# Design review: a minibinder for FliS

The target is the flagellar secretion chaperone FliS from Verrucomicrobiota.

Target sequence: MQYDKIAKSYKAQSVQTASPGKLVLMLFDGCLRFTTAAKRAFEEEEFTKRNEDVNNNLIRAQNIVTELQSSLDMSVPGELPGTLYRLYDYVMHQLQQANLKKEPDTIDEAEKVISELRDAWSEMLAQNPENEISSDQQPGSISLQA

Starting minibinder: DLVEAFEGITKEDLLEALERMKVEVGENSPSYQSIIEKLEEAVESDEDIPEVAVKFFPLYLGVRIELRFEEEEDEEEFEEYFEDFEELFEEDD

Predicted complex (target, then binder):
Amino acid sequence: MQYDKIAKSYKAQSVQTASPGKLVLMLFDGCLRFTTAAKRAFEEEEFTKRNEDVNNNLIRAQNIVTELQSSLDMSVPGELPGTLYRLYDYVMHQLQQANLKKEPDTIDEAEKVISELRDAWSEMLAQNPENEISSDQQPGSISLQA
Amino acid sequence: DLVEAFEGITKEDLLEALERMKVEVGENSPSYQSIIEKLEEAVESDEDIPEVAVKFFPLYLGVRIELRFEEEEDEEEFEEYFEDFEELFEEDD
């Protein structure tokens, strides 16, 4: 309990000071770490633990994808919101299939989508590092989130 | 592959999303304005629109997430996702 509260407070402070670009990268990286852990969990020898670890990691990856999907503004006119929504549905479907069938194959399909987004994002950040920066951290950096 | 997902997207679709976001952000957020300028630059480029959309979407999403996070009432929900992220980071050791 103490350790969780301290780590949670530290991570919450880090999120509060992160630029929007960094937050997206953190979510993509987190999702990919959960899918990687799920694929490694298929190699565990003890059947019950293997199924639990696969399920837990895939659910956590899906939760991140759900958050990405939930951030969409569906009131925006045009095709962009629906296209993004369906892209995330595809990713979630692939993760669900891996969990349902207890097979890792469709995890790779989900990872392909997420990693392409992460790579495009990372490349854009690298191309413009000085443009981003010192202008302002986030107003929250002075709000003393402790 | 992501380019194919965005083949139906037009430049006007991107502009509408961007304009809506600019209204929501307002003029008093310098960090958002830096990102907004990058989004405008992407849309104004000579690249094919699906390729632009792939680059546009991550920046657009980042601002959407930050706007949601600023609603203070939802802060605890957001922290839950990063708690999961931190736990996985420790396993990577």

All structures and outcomes described here are model predictions, not experimental results.

## 1. E16D, F85G, E87V

Binding after E16D, F85G and E87V is predicted to be worse than that of the starting design, which stays in place. Binder F85 lies against target D29 and G30, and binder E87 forms a salt bridge with target R60; glycine and valine keep neither interaction. The shorter D16 hardly reaches target P77. The pose shifts, and binder L88 leaves target R33 and F34. Glycine may also loosen helix 5, but all three swaps cost contact, so none can be singled out.

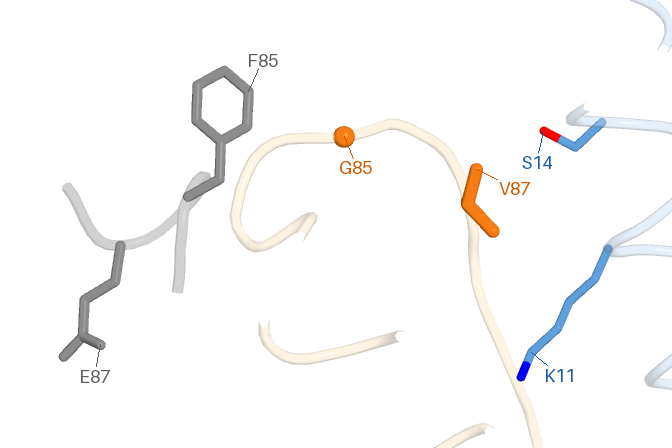
F85G and E87V near target K11 and S14, with the old binder laid onto the new pose (old side chains gray, new ones orange, target residues blue). Dashes in these pictures mark polar contacts in a single prediction; the text follows the consensus of the predictions, so the two can differ.

## 2. F57A, Y60Q, F89M

After F57A, Y60Q and F89M, the binder is predicted to bind tighter, and all three swaps carry forward. In helix 4, binder F57 touches target L84, Y88 and L117, while alanine keeps only L84. Binder Y60 grazes target V76, whereas glutamine settles against S71 and L72. Position 89 remains marginal. Elsewhere, binder F6 gains target L87 and binder K55 gains A120, though binder D13 loses its hydrogen bond to target E79. Shedding two bulky rings may let helix 4 seat better.

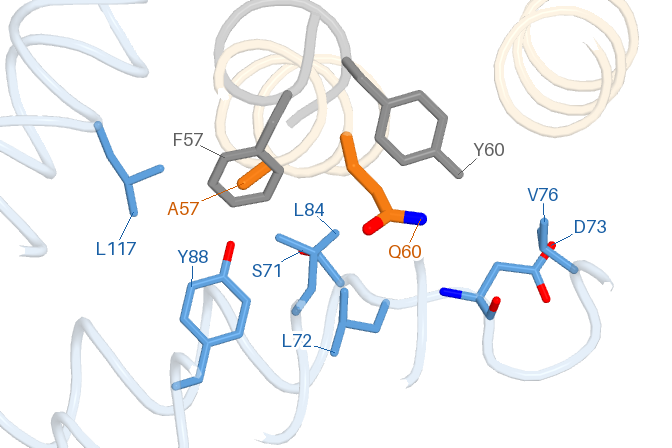
F57A and Y60Q with target S71, L72, L84, Y88 and L117.

## 3. D13E, L14A, E91A

Swapping in D13E, L14A and E91A yields a binder predicted to grip the target less firmly than the best design so far, so it is set aside. Binder E13 keeps the aspartate's contact with target G78 and adds a hydrogen bond to the E79 backbone. A14 gives up the leucine's light touch on target L80, and A91 removes a like charge near target D53. Binder F56 also loses target L84. The lost hydrophobic contact may outweigh the polar gains.

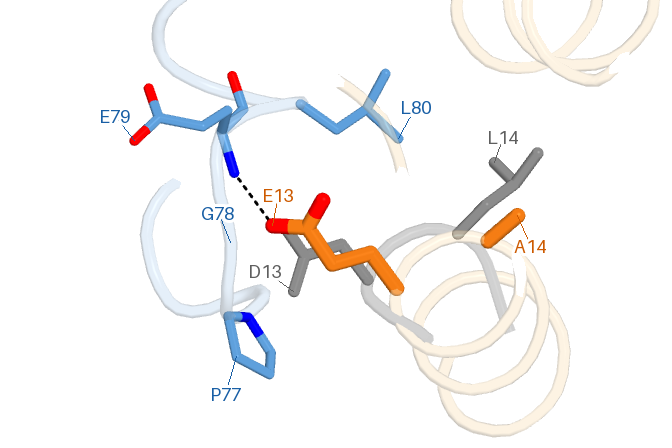
D13E and L14A beside target P77, G78, E79 and L80.

## 4. V54I, F69I, F78L

This candidate tests V54I, F69I and F78L. Predicted binding is essentially unaffected, and the swaps are not kept. Binder I54 rests on target L117, which valine only brushes, but L78 loses the phenylalanine's contact with target V15. Neither residue at binder position 69 holds a steady contact. As the pose shifts, binder Y32 and Q60 gain hydrogen bonds to the target backbone and binder R68 loses its salt bridge with target E67. The gains and losses appear to cancel.

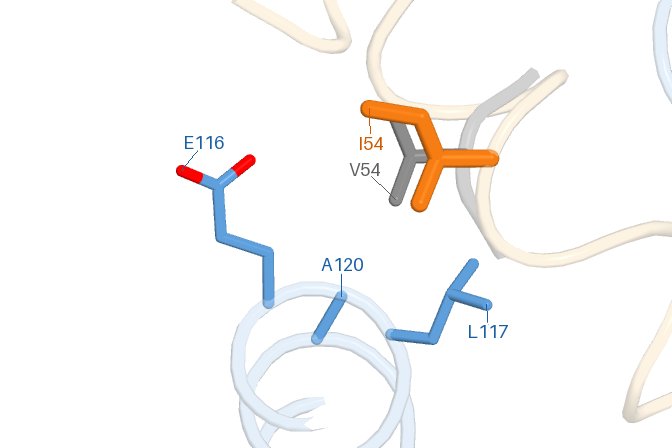
V54I facing target E116, L117 and A120.

## 5. L2V, K55Y, F82K

With L2V, K55Y and F82K, predicted binding is better than that of the best design so far, and the candidate takes its place. In helix 4, binder Y55 keeps the lysine's contacts with target A120 and M124, reaches L144 and hydrogen-bonds to E123. Tyrosine suits such a mixed patch, offering both a nonpolar ring and a hydroxyl. Binder V2 trades target L87 and L117 for V113 and stays beside E116. In helix 5, K82 gives up target M26 and L27, keeps V15 and hydrogen-bonds to the Q16 backbone. The pose shifts too, so the credit cannot be divided.

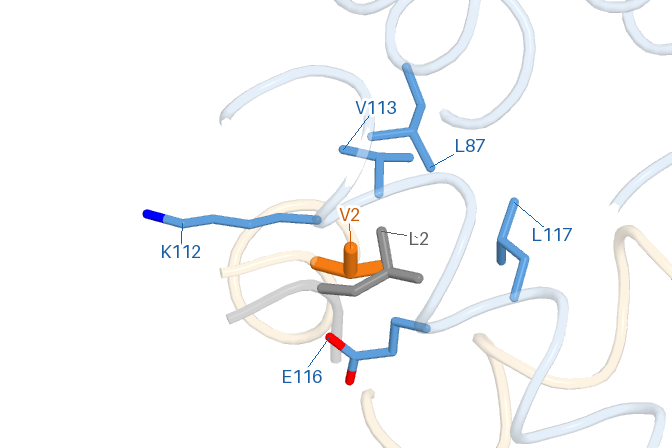
L2V among target L87, V113, E116 and L117.

## 6. K38F, Q60E, K82Y

After K38F, Q60E and K82Y, the binder is expected to bind far more loosely, and the swaps are dropped. The pose is a different one. Binder K38 hydrogen-bonds to target N128, but F38 ends up skimming R33 and F34. Position 60 moves from target L72 to the fringe of T17 and A18, and Y82 keeps none of the lysine's contacts with target V15 and Q16. Losing two hydrogen bonds while placing an acid near target D73 may undermine the earlier arrangement.

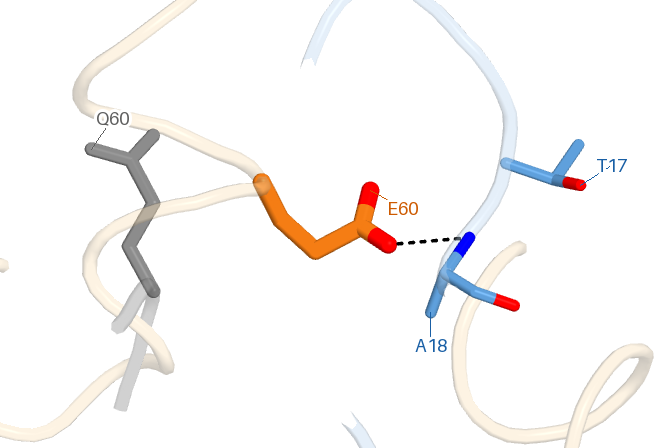
Q60E near target T17 and A18, with the old binder laid onto the new pose.

## 7. E16Y, P58A, E86Q

E16Y, P58A and E86Q give a binder with a far weaker predicted grip than the best design so far, which stands. Binder Y16 adds target V76 to the existing P77 contact, and A58 meets target F28 and W121 just as proline does. Binder Q86 loses the glutamate's contacts with target A12 and V15. The pose shifts, taking binder I65 off target P20 and L23. The local changes explain little of so large a drop; proline may matter for the shape of helix 4.

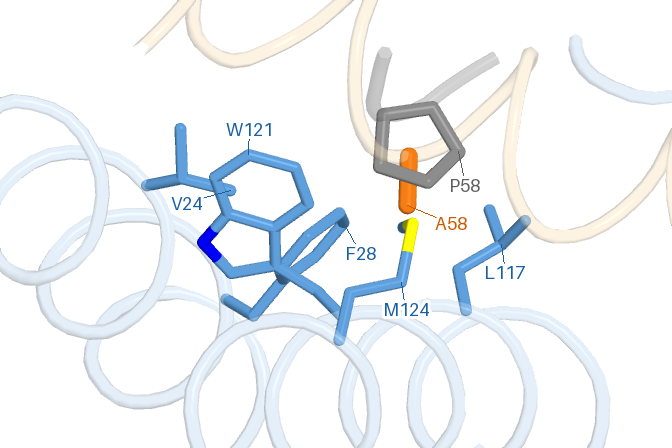
P58A with target V24, F28, W121 and M124.

## 8. I9T, E16D, I65E

Here the swaps are I9T, E16D and I65E. Predicted binding is greatly diminished, and none is kept. Binder I9 covers target E79, L80 and T83, while threonine only grazes L80. D16 again falls short of target P77. Binder I65 sits on target P20 and L23, and glutamate makes no lasting contact, as might be expected of a charge facing a nonpolar patch. The salt bridge from binder R20 to target D73 also goes, as does the bond from binder Y55 to target E123.

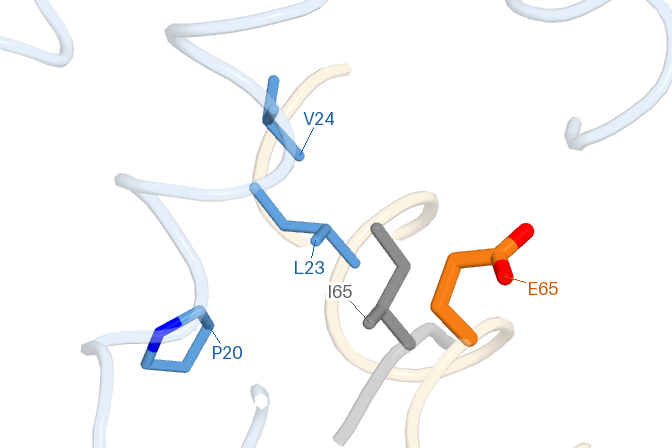
I65E opposite target P20, L23 and V24.

## 9. P58R, Q60F, D92V

Binding after P58R, Q60F and D92V is predicted to be far worse, and the best design so far is unchanged. No reliable pose emerges, so only the old contacts can be read. Binder P58 nestles against target F28 and W121, binder Q60 touches target L72, and binder D92 pairs with target R60. A long, charged arginine is plausibly a poor fit for that aromatic site, and valine cannot form the salt bridge.

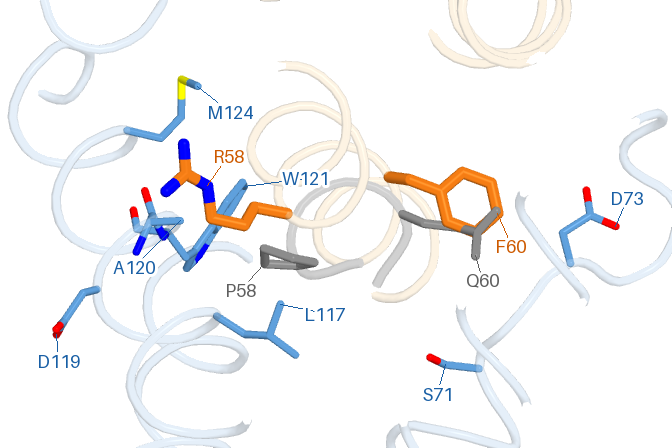
P58R and Q60F laid onto the earlier design's pose, near target S71, D73, L117 and W121.

## 10. A5W, D84R

After A5W and D84R, the binder is predicted to bind tighter, and both swaps join the best design so far. In helix 1, binder A5 scarcely reaches target T83 and L87, whereas tryptophan spreads across R86, L87 and Y90. Its broad ring suits a surface made of a leucine, a tyrosine and an arginine's long side chain. Binder position 84 has no steady contact before or after, while binder E91 gains target F34. Tryptophan is the more obvious explanation, though an indirect effect of the charge reversal remains possible.

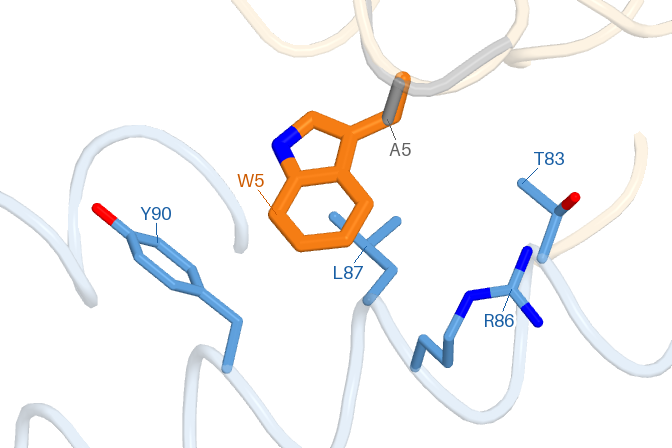
A5W with target T83, R86, L87 and Y90.

## 11. S31Q, E90G

S31Q and E90G yield a binder predicted to grip about as firmly as the best design so far, so neither is adopted. In helix 3, binder S31 touches target N131; glutamine instead meets P129 and E130 and hydrogen-bonds to the N128 backbone. Binder G90 loses the backbone hydrogen bond that E90 makes to target R60, and binder E91 leaves target F34. This looks like an even exchange at the edges of the interface.

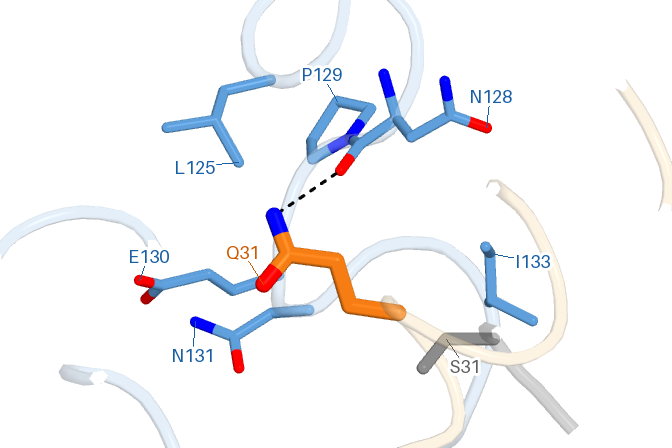
S31Q beside target N128, P129, E130 and N131.

## 12. D13N, Y32R

This candidate carries D13N and Y32R. Binding is sharply diminished in the prediction, and both are discarded. Binder N13 loses the aspartate's contact with target G78. Binder Y32 leans on target W121, but arginine only brushes P20. The pose shifts, pulling binder I65 and F69 off target P20 and binder V2 off V113. The pairing of tyrosine with tryptophan may help position the neighboring helix, although the swap at 13 could contribute.

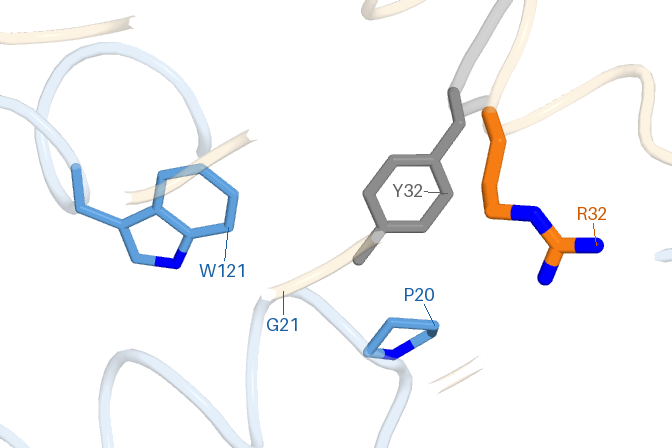
Y32R near target P20, G21 and W121.

## 13. S31Q, P58A

With S31Q and P58A, predicted binding is far worse than that of the best design so far, which is retained. Binder S31 ordinarily meets target N131, and binder P58 meets F28 and W121, but this candidate has no dependable pose. Because S31Q is tolerated in candidate 11 and P58A also appears in the much weaker candidate 7, suspicion falls on losing the proline.

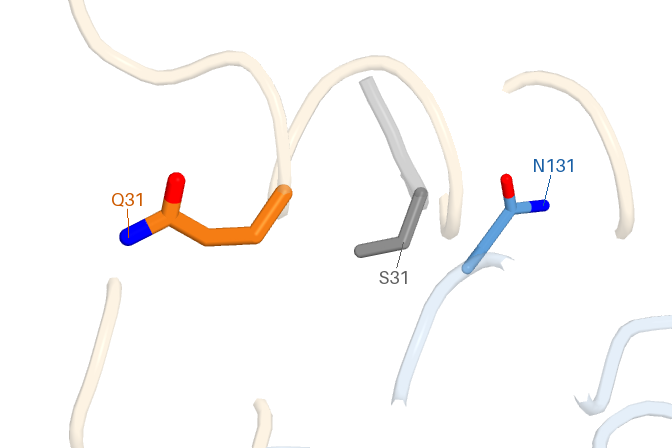
S31Q laid onto the earlier design's pose, beside target N131.

## 14. A17V, S31Q, P58A

After A17V, S31Q and P58A, the binder is expected to bind far more loosely, and nothing carries forward. Binder A17, in helix 2, lies just within reach of target V76 and L80, so valine could in principle add nonpolar contact. Again, however, no pose can be trusted. A17V does not rescue the other two swaps, and its own effect cannot be judged.

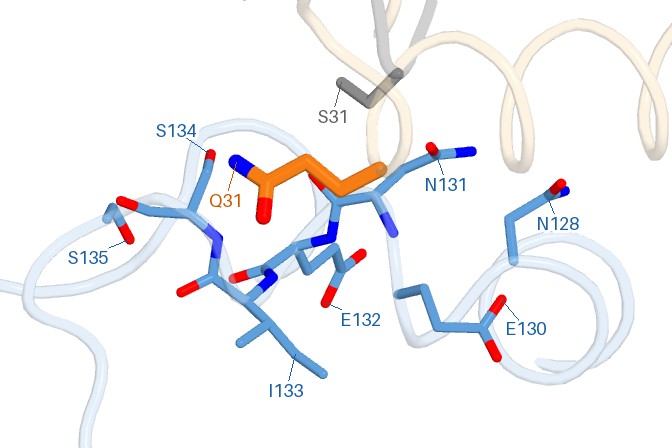
S31Q laid onto the earlier design's pose, near target N128, E130 and N131.

## 15. W5D, E16D, L88M

W5D, E16D and L88M produce a binder predicted to grip far less firmly than the best design so far, and they are rejected. Binder D5 gives up the tryptophan's spread over target R86, L87 and Y90, merely skimming T83 and L87. D16 loses an already faint contact with target P77 and G78. Binder M88 keeps target I64 and E67 but not N63, and binder F85 leaves target V15. The drop fits an important role for W5 without isolating it.

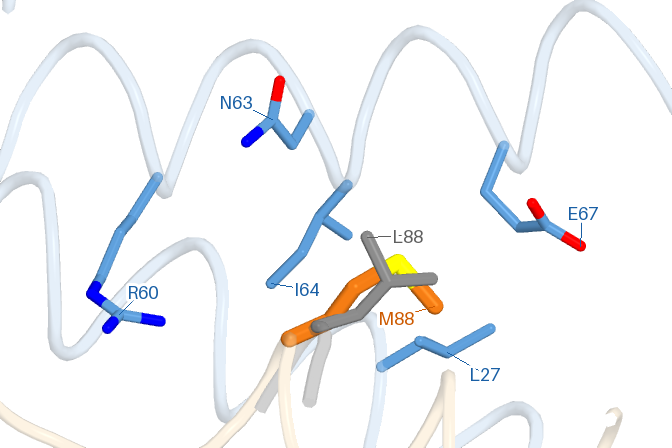
L88M with target N63, I64 and E67.

## 16. E24D, K38L, F56Y

Here E24D, K38L and F56Y are examined. Predicted binding is greatly diminished, and the best design so far stays. With no credible pose, explanations rest on the old contacts. Binder E24 sits near the like charge of target D73, and aspartate keeps that charge. Leucine cannot reproduce the hydrogen bond from binder K38 to target N128. Binder F56 rests on target L80, where an added hydroxyl may lack a partner.

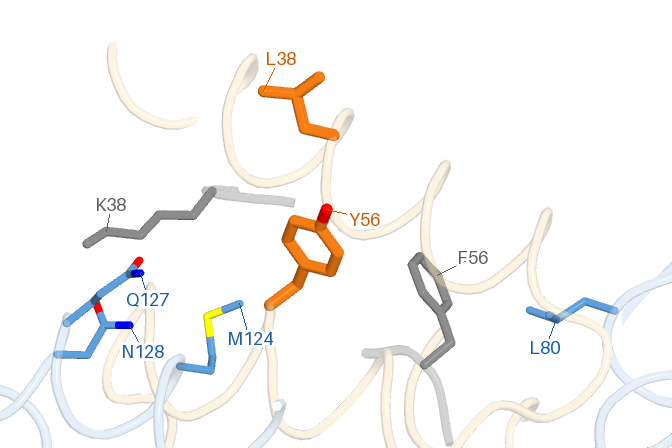
K38L and F56Y laid onto the earlier design's pose, near target L80, M124 and N128.

## 17. F6P, D13S, F85L

Binding after F6P, D13S and F85L is predicted to be far worse than that of the best design so far, so these swaps are left out. Binder F6 spans target L80, T83, L84 and L87; proline keeps only T83. Binder V2 also loses target V113 and E116, and binder W5 loses R86, suggesting that proline disturbs helix 1. Binder S13 leaves target G78 and hardly reaches E79. L85 keeps target L23 and L27 but exchanges V15 for E67.

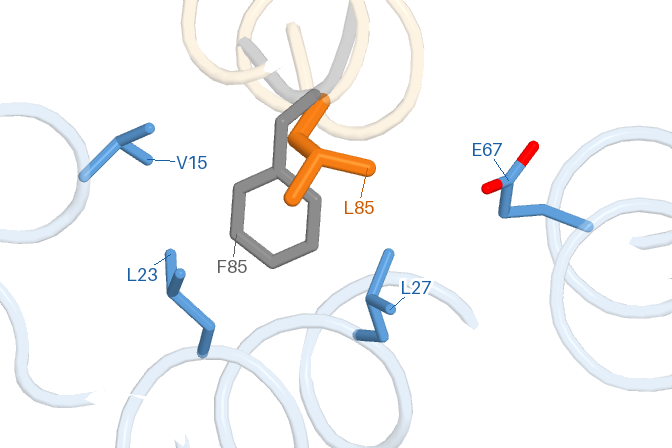
F85L among target V15, L23, L27 and E67.

## The best design overall

Candidate 10 is the best design, with a confidently modelled interface and far better predicted binding than the start. It carries L2V, A5W, K55Y, F57A, Y60Q, F82K, D84R and F89M.

Final sequence: DVVEWFEGITKEDLLEALERMKVEVGENSPSYQSIIEKLEEAVESDEDIPEVAVYFAPLQLGVRIELRFEEEEDEEEFEEYKERFEELMEEDD

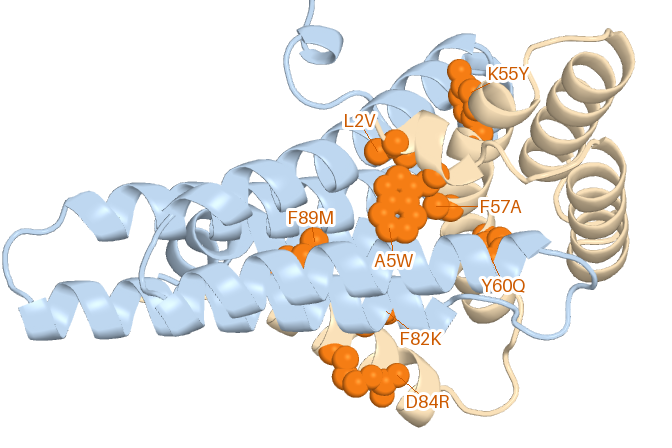
The final complex, with the target pale blue, the binder pale orange and side chains that differ from the start as orange spheres.

## What this target wants

No swap is tested alone, so these preferences are inferences. The predictions favor broad hydrophobic coverage by several helices. In helix 1, they favor large aromatics, with binder W5 over target R86, L87 and Y90 and binder F6 over L80, T83, L84 and L87. Binder I9, L14 and F56 complete the cover of target L80.

Around target F28, W121 and M124, they favor binder P58, Y32 and Y55, with a small side chain at 57. Target P20, L23 and L27 are best met by nonpolar residues such as binder I65, F85 and M89. At the margins, the favored design uses hydrogen bonds: binder K38 to target N128, binder Y55 to target E123 and binder K82 to target Q16.

The predictions argue against replacing P58, putting proline at 6, shrinking F85, or introducing charges at binder positions 5, 32 and 65. Every candidate that changes binder D13 or E16 is also predicted to bind worse, though the accompanying swaps may be responsible.